# Designing a minibinder against a leucine-rich repeat protein from Leptospira interrogans

The target is a leucine-rich repeat protein, possibly one domain of it: MSDLVQLEELRLKACGVISSNELRPLVQLKSLDLEYSGIETCEDIAQMLLLEDLNLNACRRIRDFFPLRSLKRLSRLNMSHTFPDSISFLVELNNLKNLDITEAICSDLDSIVNLQNIEELKADSKIEKKWMAQQSKTK

The starting binder has 63 residues and uses three helices: SPLRISAKNPIPPAELNRILVQMSAEEISAEFRKYKRVLTSDQTAVFVLVYLRQEKADAEARQ

Predicted starting complex, target first:
């Protein structure tokens, strides 16, 4: 229909996005930056199956990140300053290479050592050390 | 066209929003096609969000 719904990249800083359901038509997005937004769910984002780059830094109202497992093309994810119930879904993202979980708070954060495809990890120093130690053992 | 967008004197996002909300979704789409190569990321976000909201409103008005 419109060139607007064919957009591949979107950053939302000036527009005050309150609910992610407004973005449902944008299924062609490859890059989405929702940093500091008040979205409460990943359900609508999880339908953007072409996403390669997703920034959810400081999206403090989301708890259930599990729907993001559908994003099989995702290569870069920023989940810094978030409060996930679990990060177990990350093992299902086989193309994920760049991950930022700095200041993320969840009970299973140590499980990031099981992520085999990560090329660049940003995390708190304790977690980074654990991840680095595990990577040297599997090489 | 009610818009005069250029790289040298870009319209602020808030002003762009005020202009676009007065248009139909079809008119917004035409303006986007005209200016898309010179829009900043913030201006693009305004176009997209206002378009989607106006398309919903236009669809509801046809009922």
């Amino acid at each position: 229909m419109s060139d607007l719904v064919q957009l591949e990249e979107l950053r939302l800083k000036a527009c005050g996005v309150i609910s992610s359901n407004e973005l449902r038509p944008l299924v062609q997005l490859k890059s989405l930056d929702l940093e500091y937004s008040g979205i409460e769910t990943c359900e609508d984002i999880a339908q953007m199956l072409l996403l390669e780059d997703l920034n959810l830094n400081a999206c403090r109202r989301i708890r259930d990140f599990f729907p993001l497992r559908s994003l099989k093309r995702l290569s870069r994810l920023n989940m810094s300053h978030t409060f996930p119930d679990s990060i177990s879904f990350l093992v299902e993202l086989n193309n994920l290479k760049n991950l930022d979980i700095t200041e993320a708070i969840c009970s299973d954060l140590d499980s990031i050592v099981n992520l085999q495809n990560i090329e660049e990890l940003k995390a708190d120093s304790k977690i980074e050390k654990k991840w680095m130690a595990q990577q040297s053992k599997t090489k | 066209s009610p818009l005069r967008i250029s790289a040298k004197n870009p319209i602020p996002p808030a002003e762009l929003n005020r202009i676009l909300v007065q248009m139909s979704a079809e008119e917004i789409s035409a303006e986007f096609r005209k200016y898309k190569r010179v829009l900043t990321s913030d201006q693009t976000a305004v176009f997209v969000l206002v378009y989607l909201r106006q398309e919903k409103a236009d669809a509801e008005a046809r009922q």

The site lies near the start of the target chain. Its helices offer D3, L4, V5, N21, E22 and L23, its strands L10 and R11, and its loops S2, L7, L12, A14, C15, V17, I18, P25 and L26. The surface is mostly greasy, with negative charges at D3 and E22 and a positive one at R11.

In the starting design, binder helix 3 did most of the work. V48, L49 and L52 covered target leucines and C15, while R53 paired with E22. On helix 2, F32 lay against D3 and L4, and R33 and K36 both formed salt bridges with D3. Structures and verdicts alike were computed; nothing here was measured at the bench.

## The S2 edge and the C15 pocket

The first design carried one mutation, S29→E on binder helix 2. It was predicted to be harmless, about level with the incumbent, which stayed in place. S29 had hydrogen-bonded to target S2; E29 kept that bond and added contact with the same residue. Small contacts by P13, T44 and V48 disappeared, which may have offset the gain.

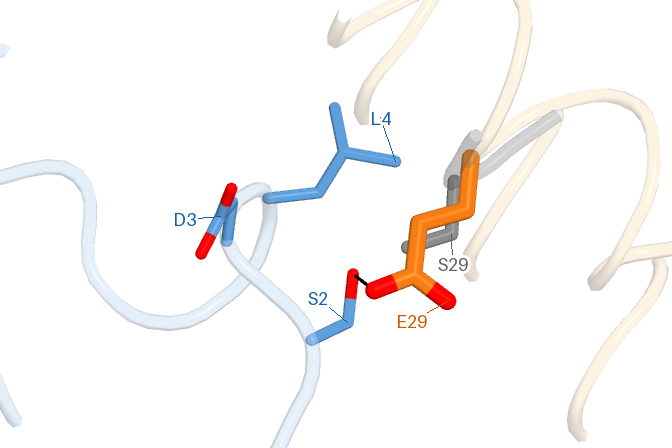
S29→E on the binder, new side chain in orange and old in gray, beside target residues S2, D3 and L4 in blue. Throughout, dashed lines are the polar contacts of just the one model drawn; the text counts only contacts that most of the models share.

Next came L49→F on helix 3, predicted to be harmful, so the incumbent was kept. L49 had nestled against target L12 and C15, but the model could not place F49 reliably. The larger, rigid aromatic ring was probably a poor fit there.

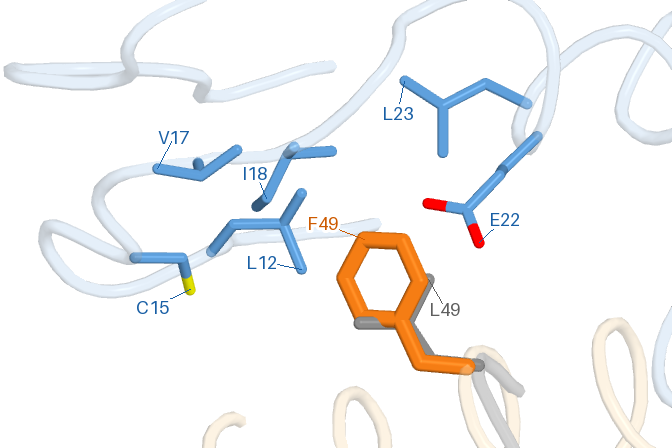
L49→F on the binder, with target residues L12, C15, V17, I18, E22 and L23.

## The charged spots at D3 and E22

Four mutations arrived together: R33→E, K36→E, A45→G and L49→E. The set was predicted to be severely harmful and was dropped. R33 and K36 had been paired with target D3, A45 had touched L12, and L49 had covered L12 and C15; none of the replacements had a trustworthy position. Two new negative charges near D3 would be expected to repel it, though the design cannot say how much each mutation contributed.

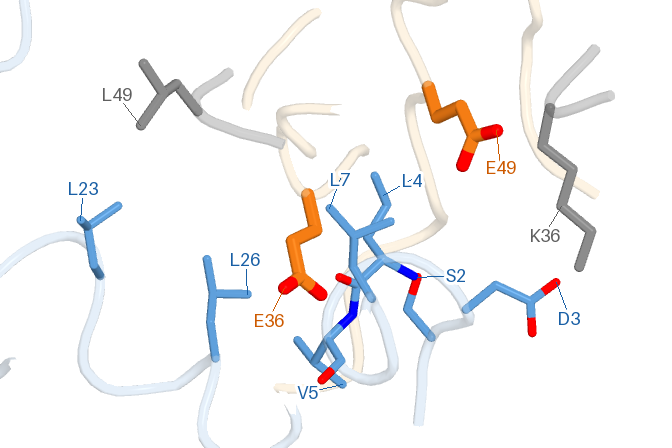
K36→E and L49→E laid onto the earlier design's pose, with target residues S2, D3, L4, V5, L7, L23 and L26.

The following design paired R33→H with R53→Q. It was predicted to be harmful, and the incumbent stood. H33 swapped the salt bridge with target D3 for a hydrogen bond, while Q53 lost R53's contact and salt bridge with E22. P13 also let go of A14, and L49 of C15. Weaker charge pairing is a likely reason, but the two mutations were not separated.

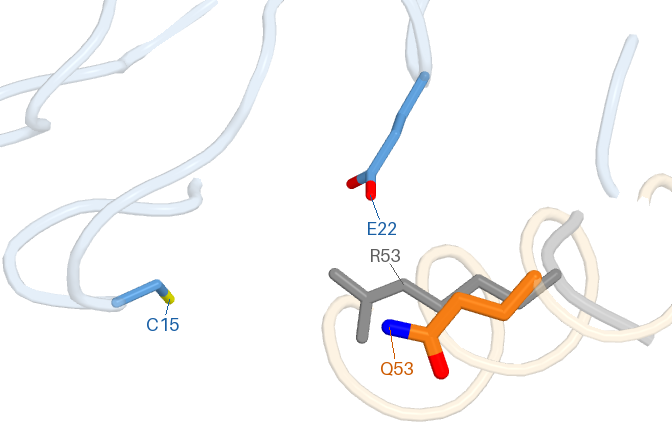
R53→Q on the binder, beside target residues C15 and E22.

F32→L, R33→E, V46→A and F47→L were then tried as a group. Together they were predicted to be severely harmful, so none was kept. F32 had rested on target D3 and L4, and R33 had paired with D3, whereas V46 and F47 had made only slight contact with C15 and L4. No new side chain could be placed with confidence. Putting E33 near D3 sets like charges against each other, a plausible part of the problem.

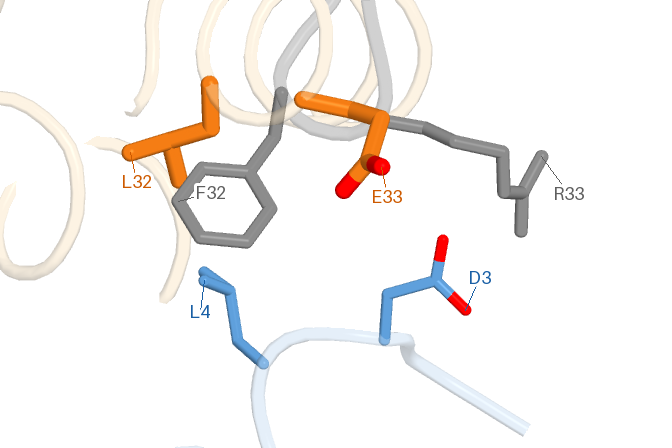
F32→L and R33→E on the binder, beside target residues D3 and L4.

## The middle of helix 3

S41→G and V48→I came as a pair, and the prediction was again severely harmful; the incumbent was unchanged. S41 had only grazed target R11, but V48 sat among L4, L10 and L26. Neither replacement settled into a dependable position. Isoleucine is slightly bulkier than valine, which may matter in a filled spot, though S41→G could also have contributed.

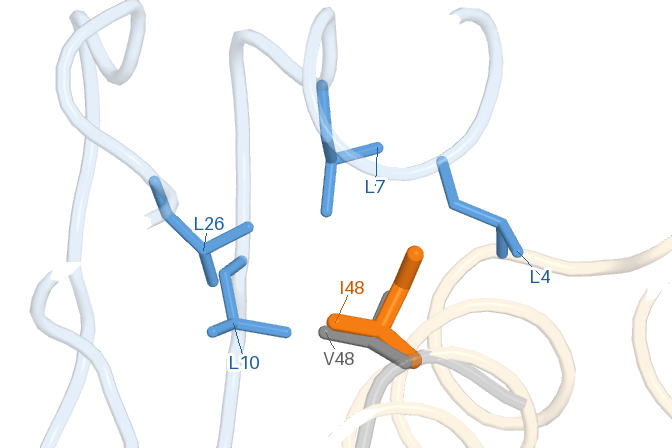
V48→I on the binder, with target residues L4, L7, L10 and L26.

A45→G and K56→R followed. This design was predicted to be helpful and became the incumbent. A45 had leaned on target L12; G45 made only light contact with L10, R11, L12 and C15, and R56 just reached N21. Elsewhere, L49 exchanged L12 for E22, R53's side chain gained a hydrogen bond to the backbone of V17, and T44 lost L7. Removing a side chain at 45 may have eased crowding, but the credit remains shared.

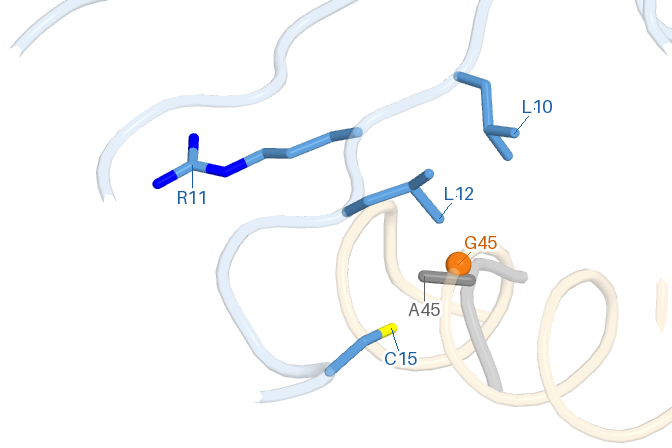
A45→G on the binder, beside target residues L10, R11, L12 and C15.

## From S2 to the A14 loop

S29→E returned, now on the new incumbent. This time it was predicted to be helpful, and it was carried forward. As before, E29 kept the hydrogen bond to target S2 and added contact with it, while F32 lost its touch on D3. The contacts do not explain why the same mutation fared better here; the changed background may be responsible.

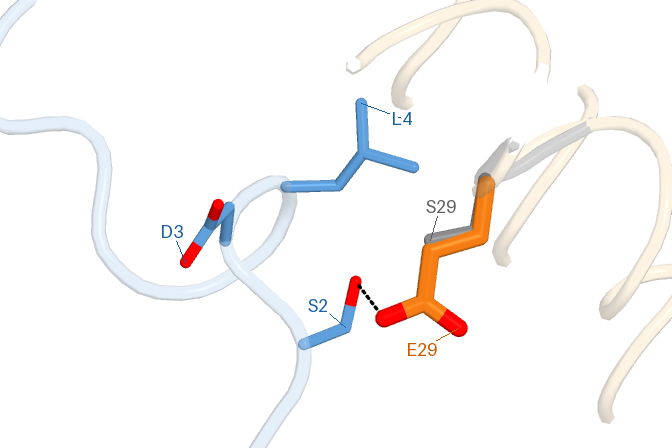
S29→E on the updated binder, beside target residues S2, D3 and L4.

Another set of four combined N17→R, K36→R, L49→I and R56→K. It was predicted to be helpful and became the incumbent. R17's side chain made a hydrogen bond to the backbone of target A14, where N17 had no steady contact. I49 stayed on C15 and I18, regaining L12 but leaving E22. There were costs too: R36 only skimmed D3 and L7 instead of forming K36's salt bridge, and K56 lost R56's hydrogen bond to the backbone of N21. The new bond from R17 is a reasonable source of the gain, but it was not tested alone.

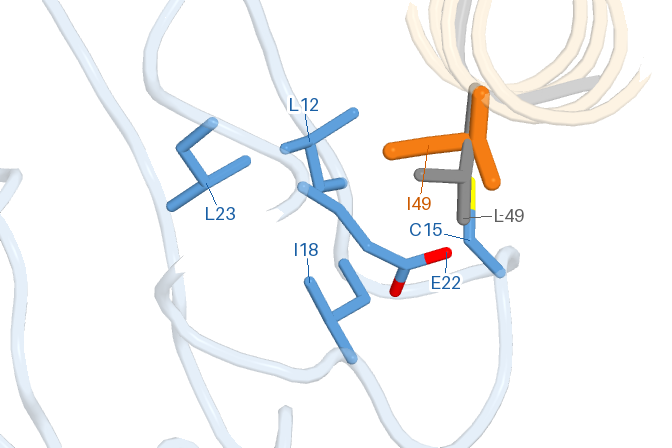
L49→I on the binder, with target residues L12, C15, I18, E22 and L23.

## The L4 patch and R11

F32→L and D42→E were tried together and predicted to be severely harmful, leaving the incumbent in place. F32 had covered target L4 and L7; L32 reached only L4. D42 had touched R11 and A14 and formed a salt bridge with R11, while E42 kept only A14. Less greasy contact and a lost charge pair both fit the result.

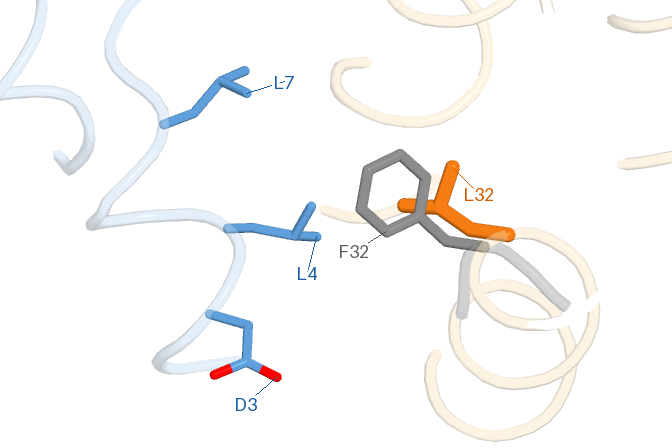
F32→L on the binder, beside target residues D3, L4 and L7.

## The E22 corner

R53→K was tested alone and predicted to be severely harmful, so R53 stayed. Its side chain had joined a hydrogen bond to the backbone of target V17 with contact and a salt bridge to E22. K53 had no reliable placement. Lysine keeps the positive charge but has fewer hydrogen-bonding groups, so charge alone was probably not enough.

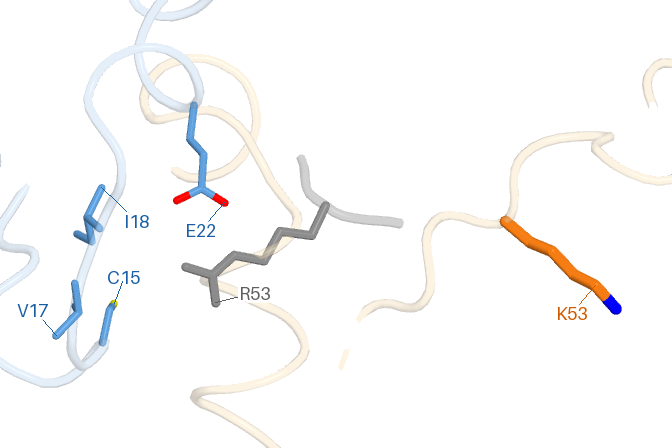
R53→K laid onto the earlier design's pose, with target residues C15, V17, I18 and E22.

S41→V joined R53→K in the next design. It too was predicted to be severely harmful and was set aside. S41 had rested on target R11, and R53 had held V17 and E22; neither new residue was placed with confidence. Since R53→K had done similar damage alone, this result says little about S41→V.

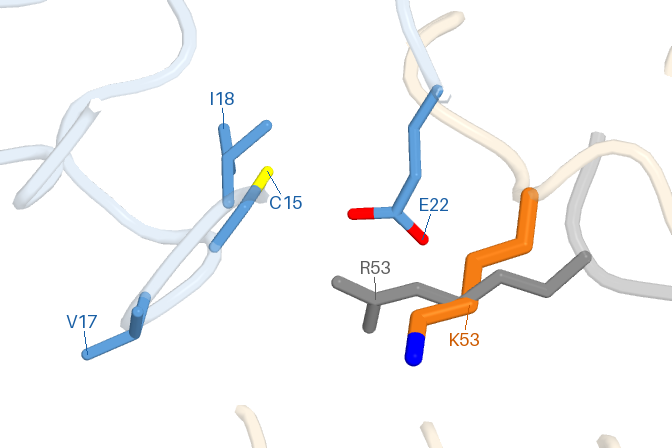
R53→K, from the design that also carried S41→V, laid onto the earlier pose with target residues C15, V17, I18 and E22.

I28→Q and R36→H moved attention to helix 2. The pair was predicted to be severely harmful, and the incumbent held. I28 had no steady target contact, and R36 only skimmed D3 and L7. The lost contacts are too slight to explain so large a drop.

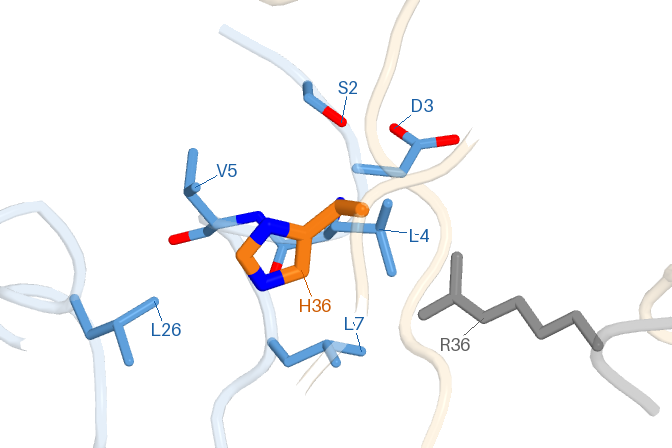
R36→H laid onto the earlier design's pose, with target residues S2, D3, L4, V5, L7 and L26.

E29→A and R53→F were combined next. The prediction was severely harmful, and neither was kept. E29 had bonded to target S2, and R53 had served V17 and E22; the model found no firm position for A29 or F53. Phenylalanine cannot supply the charge that paired with E22, though A29 may have added to the loss.

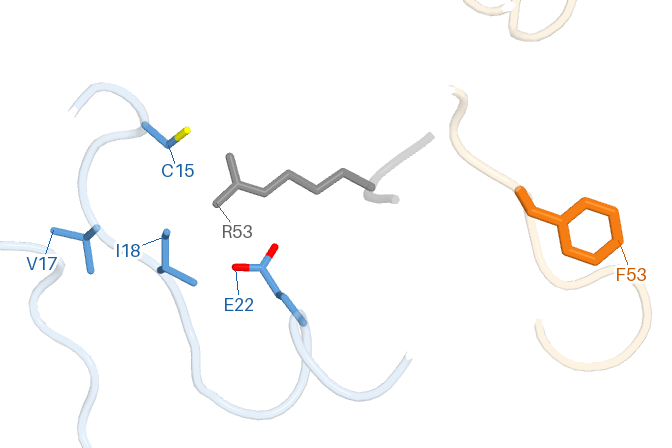
R53→F laid onto the earlier design's pose, with target residues C15, V17, I18 and E22.

G45→F came with R53→I, and this pair was likewise predicted to be severely harmful, so the incumbent remained. G45 had lightly touched target L10, R11, L12 and C15, while R53 kept its usual partners. Neither replacement was reliably placed. A large ring at 45 may crowd the surface, and isoleucine cannot pair with E22.

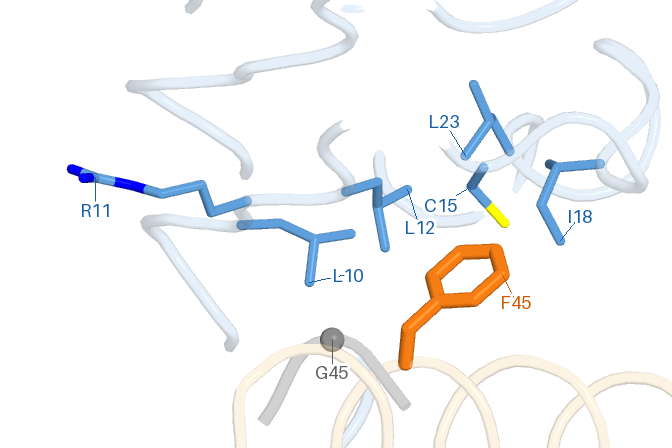
G45→F on the binder, with target residues L10, R11, L12, C15, I18 and L23.

## The A14 and R11 edge

R17→M and S41→E were tried as a pair. They were predicted to be harmful and were not adopted. M17 gave up the hydrogen bond to the backbone of target A14 and moved onto C15. E41 gained a salt bridge with R11 but came close to E9, another negative charge. R53 also lost its bond to the backbone of V17. These losses and the nearby like charge may have outweighed the new salt bridge.

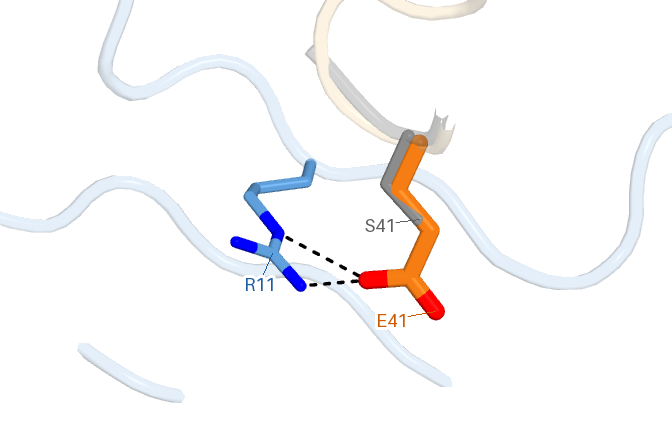
S41→E on the binder, beside target residue R11.

## The final design

The best design was therefore the incumbent carrying N17→R, S29→E, K36→R, A45→G and L49→I, with position 56 back to its original lysine. It was predicted to be far better than the start, with a confidently modelled interface: SPLRISAKNPIPPAELRRILVQMSAEEIEAEFRKYRRVLTSDQTGVFVIVYLRQEKADAEARQ

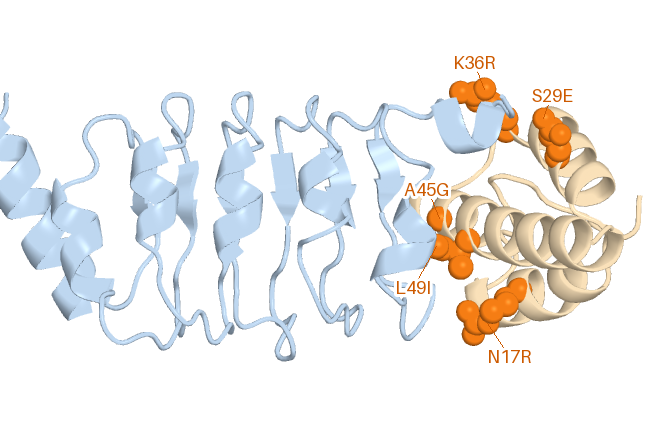
The whole final complex, target in pale blue and binder in pale orange, with side chains that differ from the start as orange spheres.

## What this target wants from a binder

The predictions favor a greasy centre framed by well-placed charges. On the binder, V48 and L52 cover target L4, L10, P25 and L26, and F32 covers L4 and L7. Position 49, facing L12, C15 and I18, suits a mid-sized aliphatic side chain; phenylalanine fared badly there, as did glutamate within a group. Position 45 appears to favor something very small.

R53 is the clearest lesson. Every replacement tried there came with a harmful prediction, and lysine failed on its own, so arginine's full set of contacts with E22 and V17 seems worth protecting. D42 suits R11, and R17 is a promising partner for the A14 backbone, though neither was isolated. Glutamate at 29 suits S2, with a benefit that depended on the background.

The predictions also advise against negative charge facing D3, extra bulk at 45 or 49, and trading F32 for leucine, with the caution that most of these changes were tested only in company.